Mutating a minibinder against peptide-methionine (R)-S-oxide reductase

The starting design is a helical minibinder of 69 residues that rests mainly by its second helix against a eukaryotic peptide-methionine (R)-S-oxide reductase. All structures and binding outcomes here are computed rather than measured.

Target sequence: MAQSEEEWRTVLSPEQFRVLREKGTEPPFTGEYDKHYEPGVYCCAGCNAPLYKSDTKFKSGCGWPAFFDAIPGAIERHEDHSFGRTRTEIVCKACGGHLGHVFKGEGFPNPTDERHCVNSISLKFNEGDNKL

Starting design: DKIEERILKLFEKEAREIIKENKDATLDEYYELYPLLLHEISAQTKVIFSEKMHKKMFKIFLRVIKEER

This is the structural model for those sequences.
């Protein structure tokens, strides 16, 4: 795992670095995993830590991958204040890579009423049956 | 349908207000504003938007950026 931002810049693509390390946001409707619903595990594109199981991914239609729950202990949440609003940033706990934001209270029929709105470029999918 | 039309009108009104308040924002900053605005409308209305409706809302957002800048 890279130990410095300089090392991260050498191992990540420019767009991966912009999103994972510089907290950028990919444009909606463009990401590899936006309309991706295969069985498996979505891992951190930076450090390969497992983050989301495919069975928590749902069709939000919003233009980014959406998950209603993370693998226990996989992410950290941080409050941010921008544009006069409060958002909840989510990051990979292992490497600190920016994933996106979690939104609550939108009325989706899922167990958490949460939408983890995650950049596709922050993720690397590993195929496999993730059912018990 | 009438509910969709009301939500799109509400979205356009709110998009115009937030963009007017942030006229010197970069395009990257506008791409951060869009999901925030989308969340606010979603939380207010509790309506689950179709992908088609999301695409209409994004097109409105891009148009309003051009009109207000």
């Amino acid at each position: 795992m890279a130990q410095s931002e300089e090392e991260w810049r050498t191992v990540l693509s420019p767009e991966q670095f912009r999103v994972l390390r510089e907290k950028g946001t990919e444009p909606p409707f463009t990401g590899e995993y936006d309309k991706h619903y295969e069985p498996g595990v979505y891992c951190c594109a930076g450090c390969n830590a497992p983050l989301y199981k495919s069975d928590t991914k749902f069709k939000s239609g919003c233009g980014w991958p959406a998950f209603f729950d993370a693998i226990p202990g996989a992410i950290e949440r941080h409050e941010d204040h921008s544009f006069g609003r409060t958002r909840t940033e989510i990051v990979c706990k292992a490497c600190g890579g920016h994933l996106g934001h979690v939104f609550k209270g939108e009325g989706f029929p899922n167990p958490t009423d949460e939408r983890h709105c995650v950049n596709s470029i922050s993720l690397k999918f590993n195929e496999g049956d993730n059912k018990l | 349908d009438k509910i969709e039309e009301r939500i799109l009108k509400l979205f356009e009104k709110e998009a115009r207000e937030i963009i007017k308040e942030n006229k010197d924002a970069t395009l990257d900053e506008y791409y951060e504003l869009y999901p925030l605005l989308l969340h606010e409308i979603s939380a207010q209305t509790k309506v689950i938007f179709s992908e088609k409706m999301h695409k209409k809302m994004f097109k409105i957002f891009l148009r309003v950026i051009k009109e207000e800048r």

The binder's second helix runs past target Pro28, Trp64, Phe83, Arg85, Arg87, Phe103 and Glu106. The following loop reaches target Gly105 and Phe108, and the third helix covers target Pro28, Phe29, Lys35 and the stretch from Ser60 to Cys62. Every mutation is in the binder, and each design is compared with its parent sequence, the best design up to that point.

1. Q: Binder Glu40, in the second helix, forms a salt bridge with target Arg85. Does predicted binding rise after Glu40Asp?
A: No, it stays about flat. Asp40 keeps the salt bridge, which suggests that a shorter acid can still reach the flexible arginine.

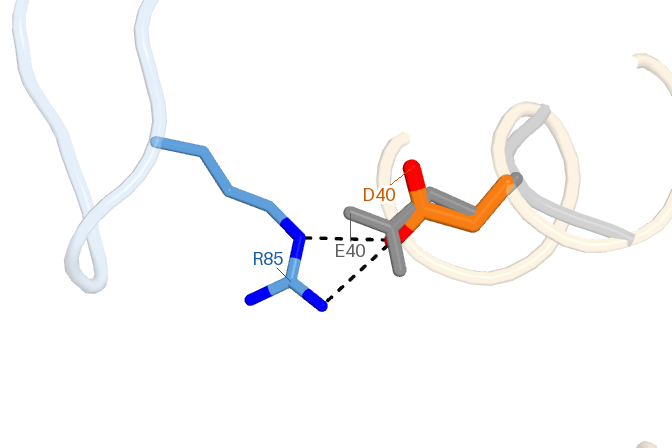
Glu40Asp beside target Arg85, with the old side chain in gray, the new one in orange and the target in blue. The close-ups each come from a single predicted structure, whose polar contacts are dashed; some don't hold up in repeat predictions, and the text doesn't count them.

2. Q: Binder His39, in the second helix, lies against target Phe103 and Glu106 and hydrogen bonds to the latter. Does the His39Met design retain less predicted affinity than the parent sequence?
A: Yes, it retains far less. Met39 keeps only target Phe103, and the contacts of binder Ser42 with target Glu106 and binder Lys46 with target Gly105 also disappear. Methionine cannot replace histidine's hydrogen bond, which probably loosens the hold on this target loop.

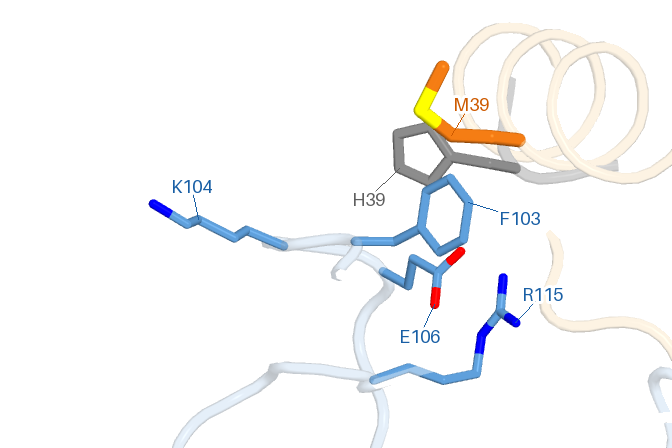
His39Met with target Phe103, Lys104, Glu106 and Arg115.

3. Q: Binder loop residue Lys46 hydrogen bonds to the backbone of target Gly105. Binder His54, in the third helix, touches target Phe29, Gly61 and Cys62 and bonds to the Ser60 backbone. Should I expect Lys46Gly with His54Arg to boost binding?
A: No, expect a large decline. Gly46 has no lasting contact, while Arg54 keeps the bond to target Ser60 but leaves Phe29. A long, charged arginine may fit poorly there, although this design cannot separate the two mutations.

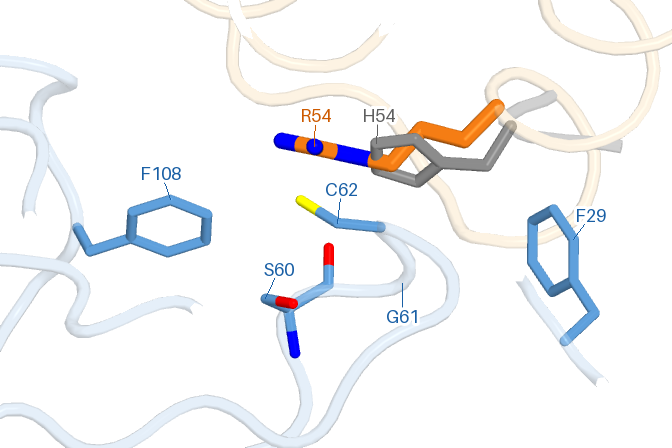
His54Arg with target Phe29, Ser60, Gly61 and Cys62.

4. Q: Binder loop residue Asn22 grazes target Phe83, and binder Glu51, in the third helix, forms a salt bridge with target Lys35. Is the design with Asn22Gln and Glu51Lys predicted to bind worse than the parent sequence?
A: Yes, worse. Gln22 settles against target Phe83 and bonds to its backbone, but Lys51 puts a positive charge near target Lys35. Repulsion is a plausible cause, though neither mutation is tested alone.

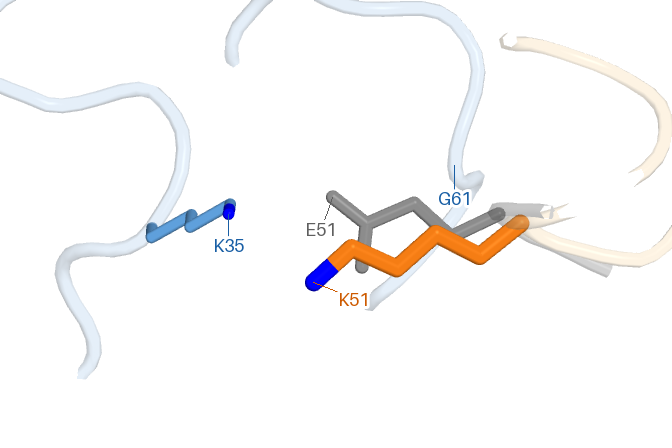
Glu51Lys with target Lys35 and Gly61.

5. Q: Binder Ile18, in the first helix, leans on target Arg85. Does Ile18Tyr leave predicted binding intact?
A: Yes, essentially untouched. Tyr18 keeps that contact and adds a hydrogen bond to the arginine, which may do little more than replace a bond to water.

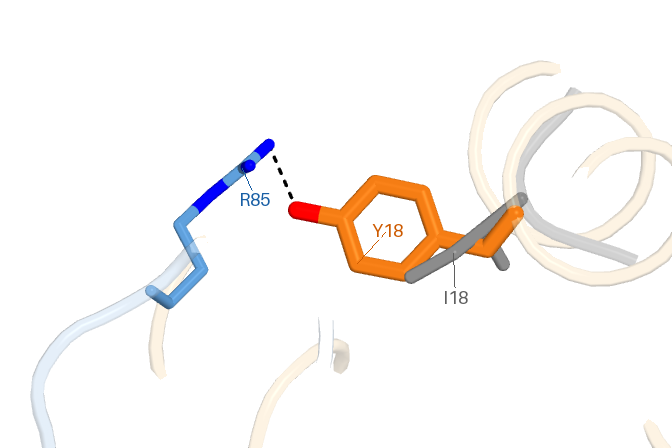
Ile18Tyr beside target Arg85.

6. Q: Binder Asp28, in the second helix, only just reaches target Arg18. What is the predicted binding consequence of Asp28Glu?
A: None. The longer Glu28 forms a salt bridge with that arginine, while binder Leu36 slips off target Phe83. The gain may be small, or offset by the loss.

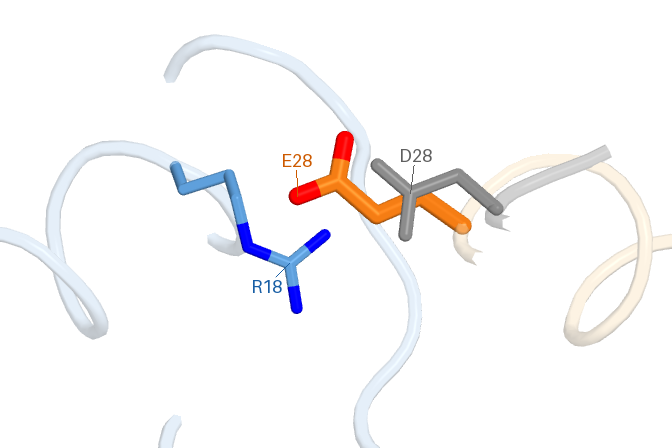
Asp28Glu beside target Arg18.

7. Q: Binder Lys46 and His54 bond to the target backbone at Gly105 and Ser60, respectively, and the histidine also touches target Phe29, Gly61 and Cys62. Does predicted binding rise after Lys46Gly with His54Tyr?
A: No, it falls. Both backbone bonds vanish, and Tyr54 keeps only target Gly61 and Cys62. Tyrosine may sit awkwardly there, but on this evidence alone either mutation could be responsible.

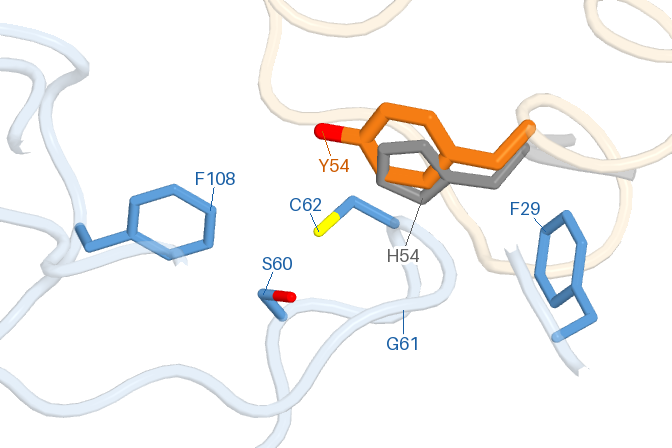
His54Tyr with target Phe29, Ser60, Gly61 and Cys62.

8. Q: Binder Tyr31, in the second helix, rests on target Pro27 and Pro28. Does the Tyr31Phe design retain less predicted affinity than the parent sequence?
A: No, it retains about the same. Phe31 stays on target Pro27 while losing Pro28, so the ring seems sufficient without its hydroxyl.

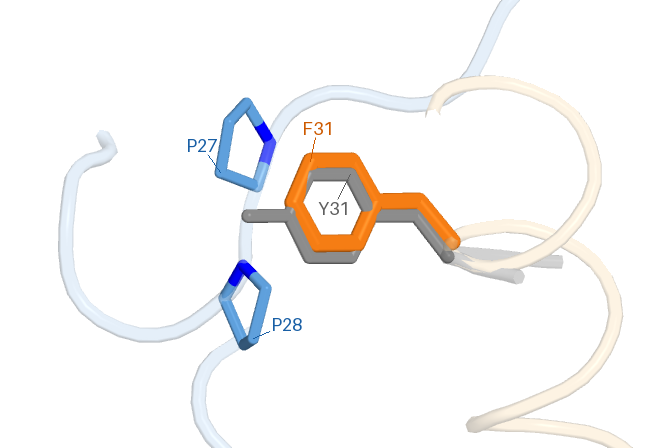
Tyr31Phe with target Pro27 and Pro28.

9. Q: Binder Leu33, in the second helix, sits against target Phe83. Should I expect Leu33Ile to boost binding?
A: Yes, a boost is predicted, and Leu33Ile is carried into the parent sequence. Ile33 touches the same phenylalanine, so the contacts do not explain the gain. Its different branching may suit the ring better.

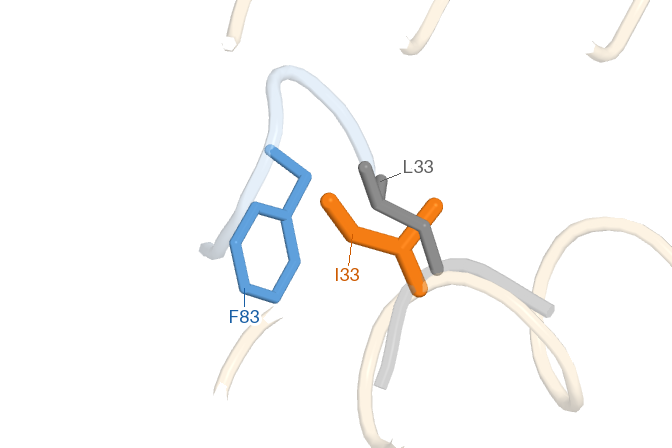
Leu33Ile beside target Phe83.

10. Q: Binder His54 now touches target Gly61 and Cys62 and bonds to the Ser60 backbone. Is the design with His54Tyr alone predicted to bind worse than the parent sequence?
A: Yes, worse. Tyr54 keeps the packing but loses the hydrogen bond, and binder Glu51 comes near the like charge of target Asp34. Tyrosine is therefore unfavorable by itself, perhaps because it is too long to sit comfortably against this loop.

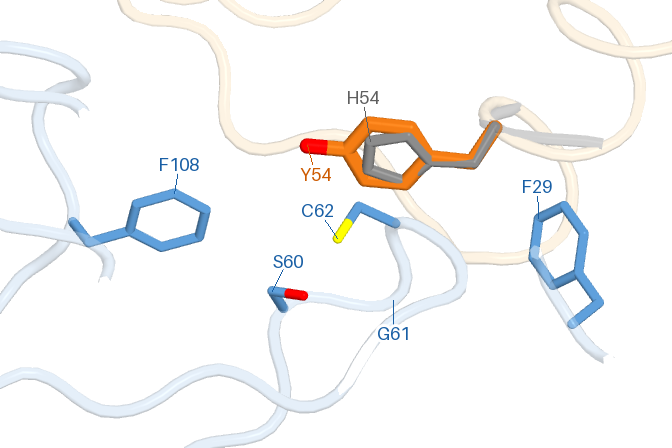
His54Tyr with target Ser60, Gly61, Cys62 and Phe108.

11. Q: Binder Pro35, within the second helix, lies against target Trp64. Does Pro35Gln leave predicted binding intact?
A: Yes, and it improves it, so Pro35Gln joins Leu33Ile in the parent sequence. Gln35 stays on the tryptophan. Binder Asp28 now meets target Gly24 and bonds to the Thr25 backbone, and binder Glu32 also reaches that threonine. Proline disrupts helical hydrogen bonding, so removing it may let the helix settle closer.

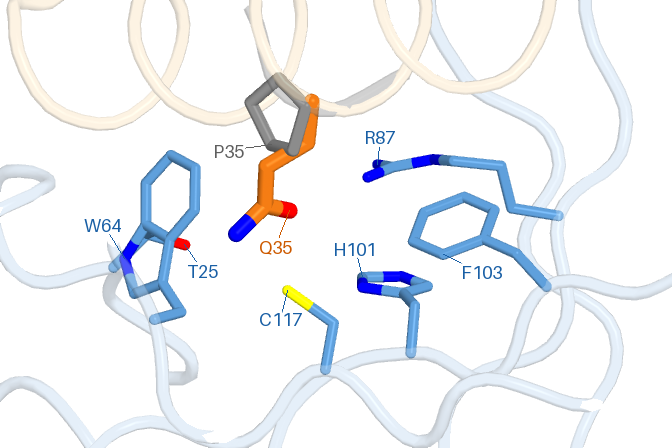
Pro35Gln with target Thr25, Trp64, Phe103 and Cys117.

12. Q: Binder Glu40 pairs with target Arg85, and binder Lys46 bonds to the backbone of target Gly105. What is the predicted binding consequence of Glu40Asp with Lys46Gly?
A: None. Asp40 keeps the salt bridge, while Gly46 lets go of the target. The lysine's bond appears dispensable, which points to position 54 as the likelier problem in designs 3 and 7.

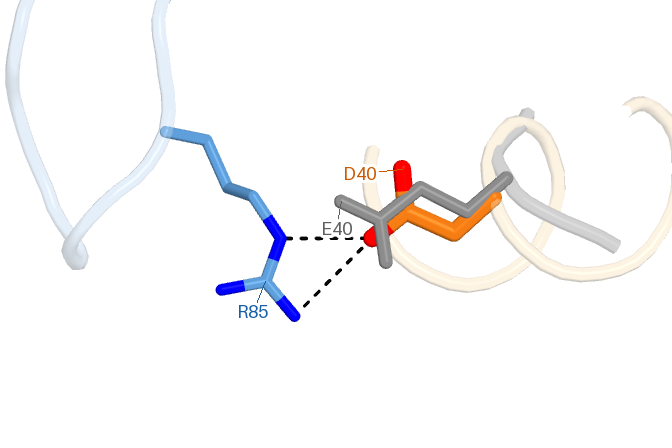
Glu40Asp beside target Arg85.

13. Q: Binder Glu32, in the second helix, hydrogen bonds to target Thr25 and forms a salt bridge with target Arg87, near the like charge of target Asp80. Does predicted binding rise after Glu32Asp?
A: No, it stays about flat. Asp32 trades target Thr25 for Phe83 and keeps both charged neighbors, so the balance of attraction and repulsion probably changes little.

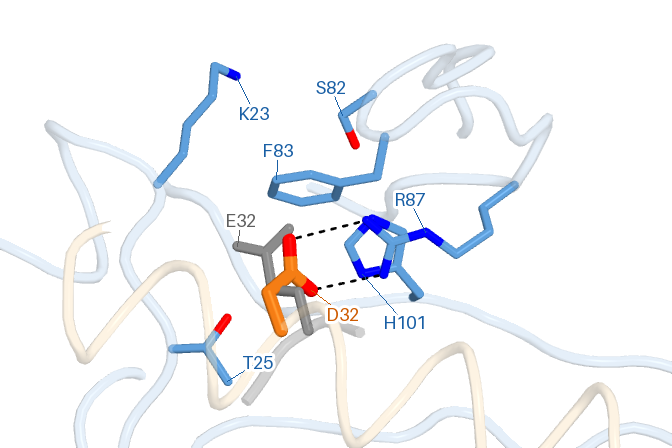
Glu32Asp with target Thr25, Phe83 and Arg87.

14. Q: Binder Glu32 still lies among target Thr25, Asp80 and Arg87. Does the Glu32Asn design retain less predicted affinity than the parent sequence?
A: No, it retains about the same. Neutral Asn32 touches target Phe83 and hydrogen bonds to target Arg87. Giving up the salt bridge may be balanced by escaping the repulsion from target Asp80.

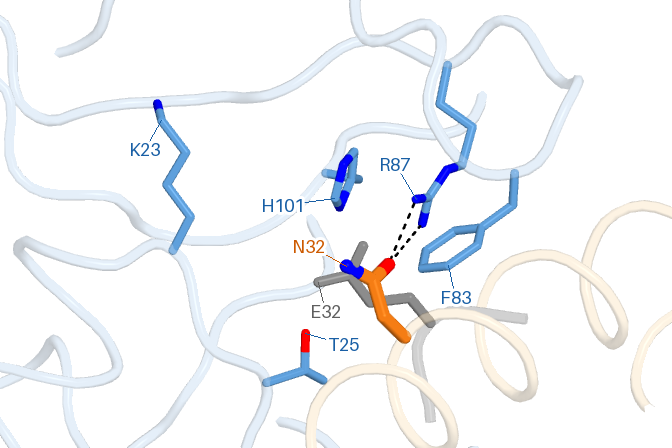
Glu32Asn with target Thr25, Phe83, Arg87 and His101.

15. Q: Binder Lys46 bonds to the backbone of target Gly105, while binder His54 touches target Phe29, Gly61 and Cys62 and bonds to the Ser60 backbone. Should I expect Lys46Met with His54Phe to boost binding?
A: No, expect no real change. Met46 merely brushes the target, Phe54 keeps target Gly61 and Cys62, and both backbone bonds are lost. Unless Met46 compensates, this suggests that tyrosine's trouble at position 54 comes from its extra hydroxyl more than from the missing bond.

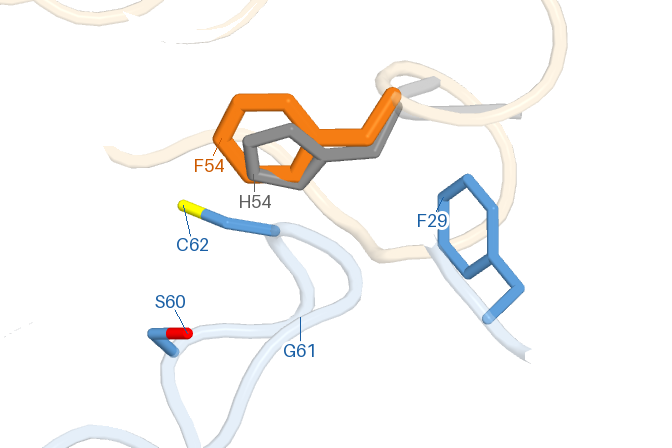
His54Phe with target Phe29, Ser60, Gly61 and Cys62.

16. Q: In the second helix, binder Leu38 skims target Cys62 and binder Ala43 skims target Gly105. Is the design with Leu38Gln and Ala43Lys predicted to bind worse than the parent sequence?
A: No, it is predicted to bind better, and both mutations are carried forward. Gln38 lies against target Cys62 and hydrogen bonds to its backbone, whereas Lys43 makes only glancing contact with target Lys104 and Gly105. An amide that satisfies a backbone group is a plausible source of the gain, but neither mutation is isolated.

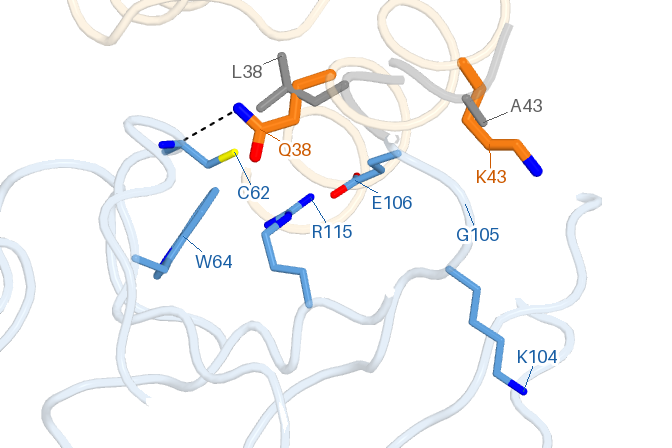
Leu38Gln and Ala43Lys with target Cys62, Trp64, Lys104 and Gly105.

17. Q: Binder Glu32 now touches target Phe83, bonds to target Thr25 and pairs with target Arg87, still near target Asp80. Does Glu32Ser leave predicted binding intact?
A: Yes, essentially untouched. Ser32 makes only a hydrogen bond to the arginine. As with asparagine, relief from repulsion may make up for the lost contacts.

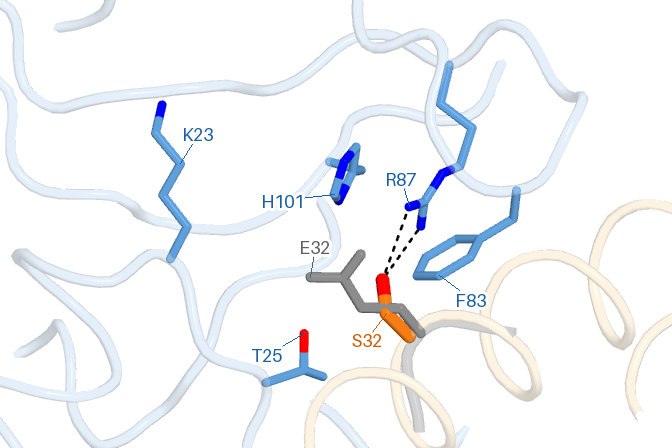
Glu32Ser with target Thr25, Phe83 and Arg87.

18. Q: Binder Phe58, in the third helix, covers target Pro28 and Phe29. What is the predicted binding consequence of Phe58Leu?
A: None. Leu58 covers the same residues, suggesting that this patch accepts a hydrophobic side chain without an aromatic ring.

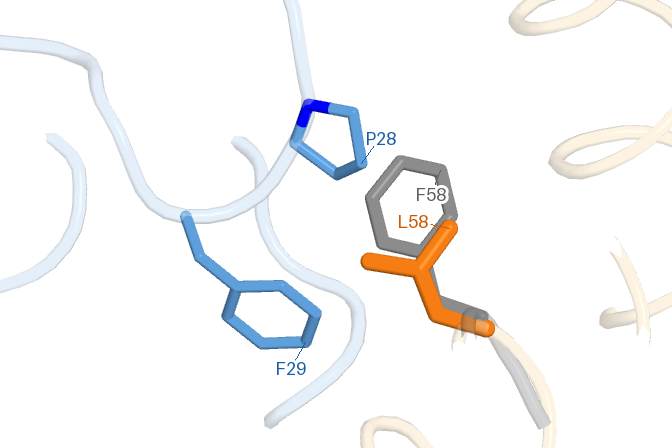
Phe58Leu with target Pro28 and Phe29.

19. Q: Binder Gln35 now nestles against target Trp64, Phe103 and Cys117. Does predicted binding rise after Gln35Met?
A: No, it stays about flat. Met35 meets the same residues. Both side chains are long and suit a helix, which probably matters more here than polarity.

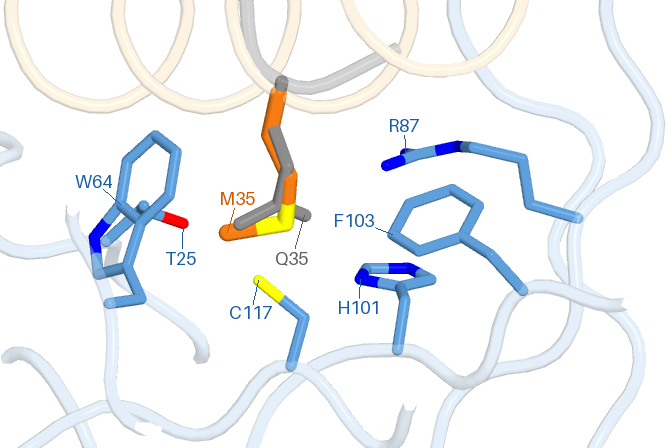
Gln35Met with target Trp64, Phe103 and Cys117.

The best design overall is design 16, which carries Leu33Ile, Pro35Gln, Leu38Gln and Ala43Lys. It is predicted to bind far better than the starting design, and its interface is modelled with confidence.

Final design: DKIEERILKLFEKEAREIIKENKDATLDEYYEIYQLLQHEISKQTKVIFSEKMHKKMFKIFLRVIKEER

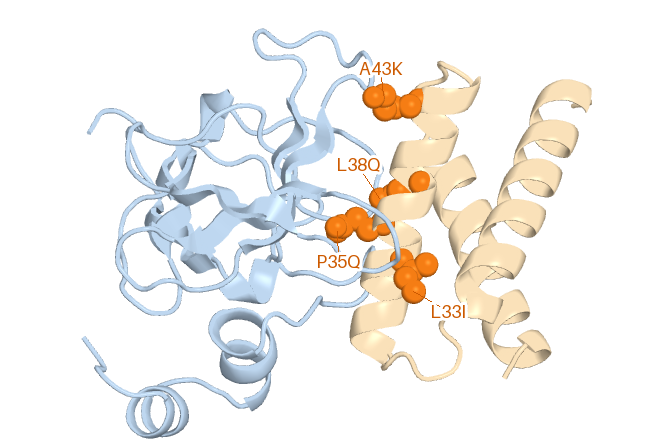
The whole final complex, with the target in pale blue, the binder in pale orange and the side chains that differ from the start as orange spheres.

The predictions favor a binder whose second helix carries the interface. They prefer isoleucine to leucine at position 33, against target Phe83, and a long, helix-friendly glutamine or methionine at 35, against target Trp64, Phe103 and Cys117. They favor keeping histidine at 39, where it can both touch target Phe103 and hydrogen bond to target Glu106. Glutamine at 38, bonded to the backbone of target Cys62, is favored together with lysine at 43.

Around this core there is more freedom. Binder position 31 accepts tyrosine or phenylalanine, 32 accepts several polar side chains that reach target Arg87, 40 accepts either acid opposite target Arg85, and 58 accepts phenylalanine or leucine. Added polar contacts from Tyr18 or Glu28 on the binder bring no predicted gain.

In the third helix, the predictions favor a compact ring at 54, histidine or possibly phenylalanine, and probably an acid at 51 facing target Lys35. They argue against methionine at 39, proline at 35 and tyrosine at 54 and, on the weaker evidence of paired mutations, against arginine at 54 and lysine at 51.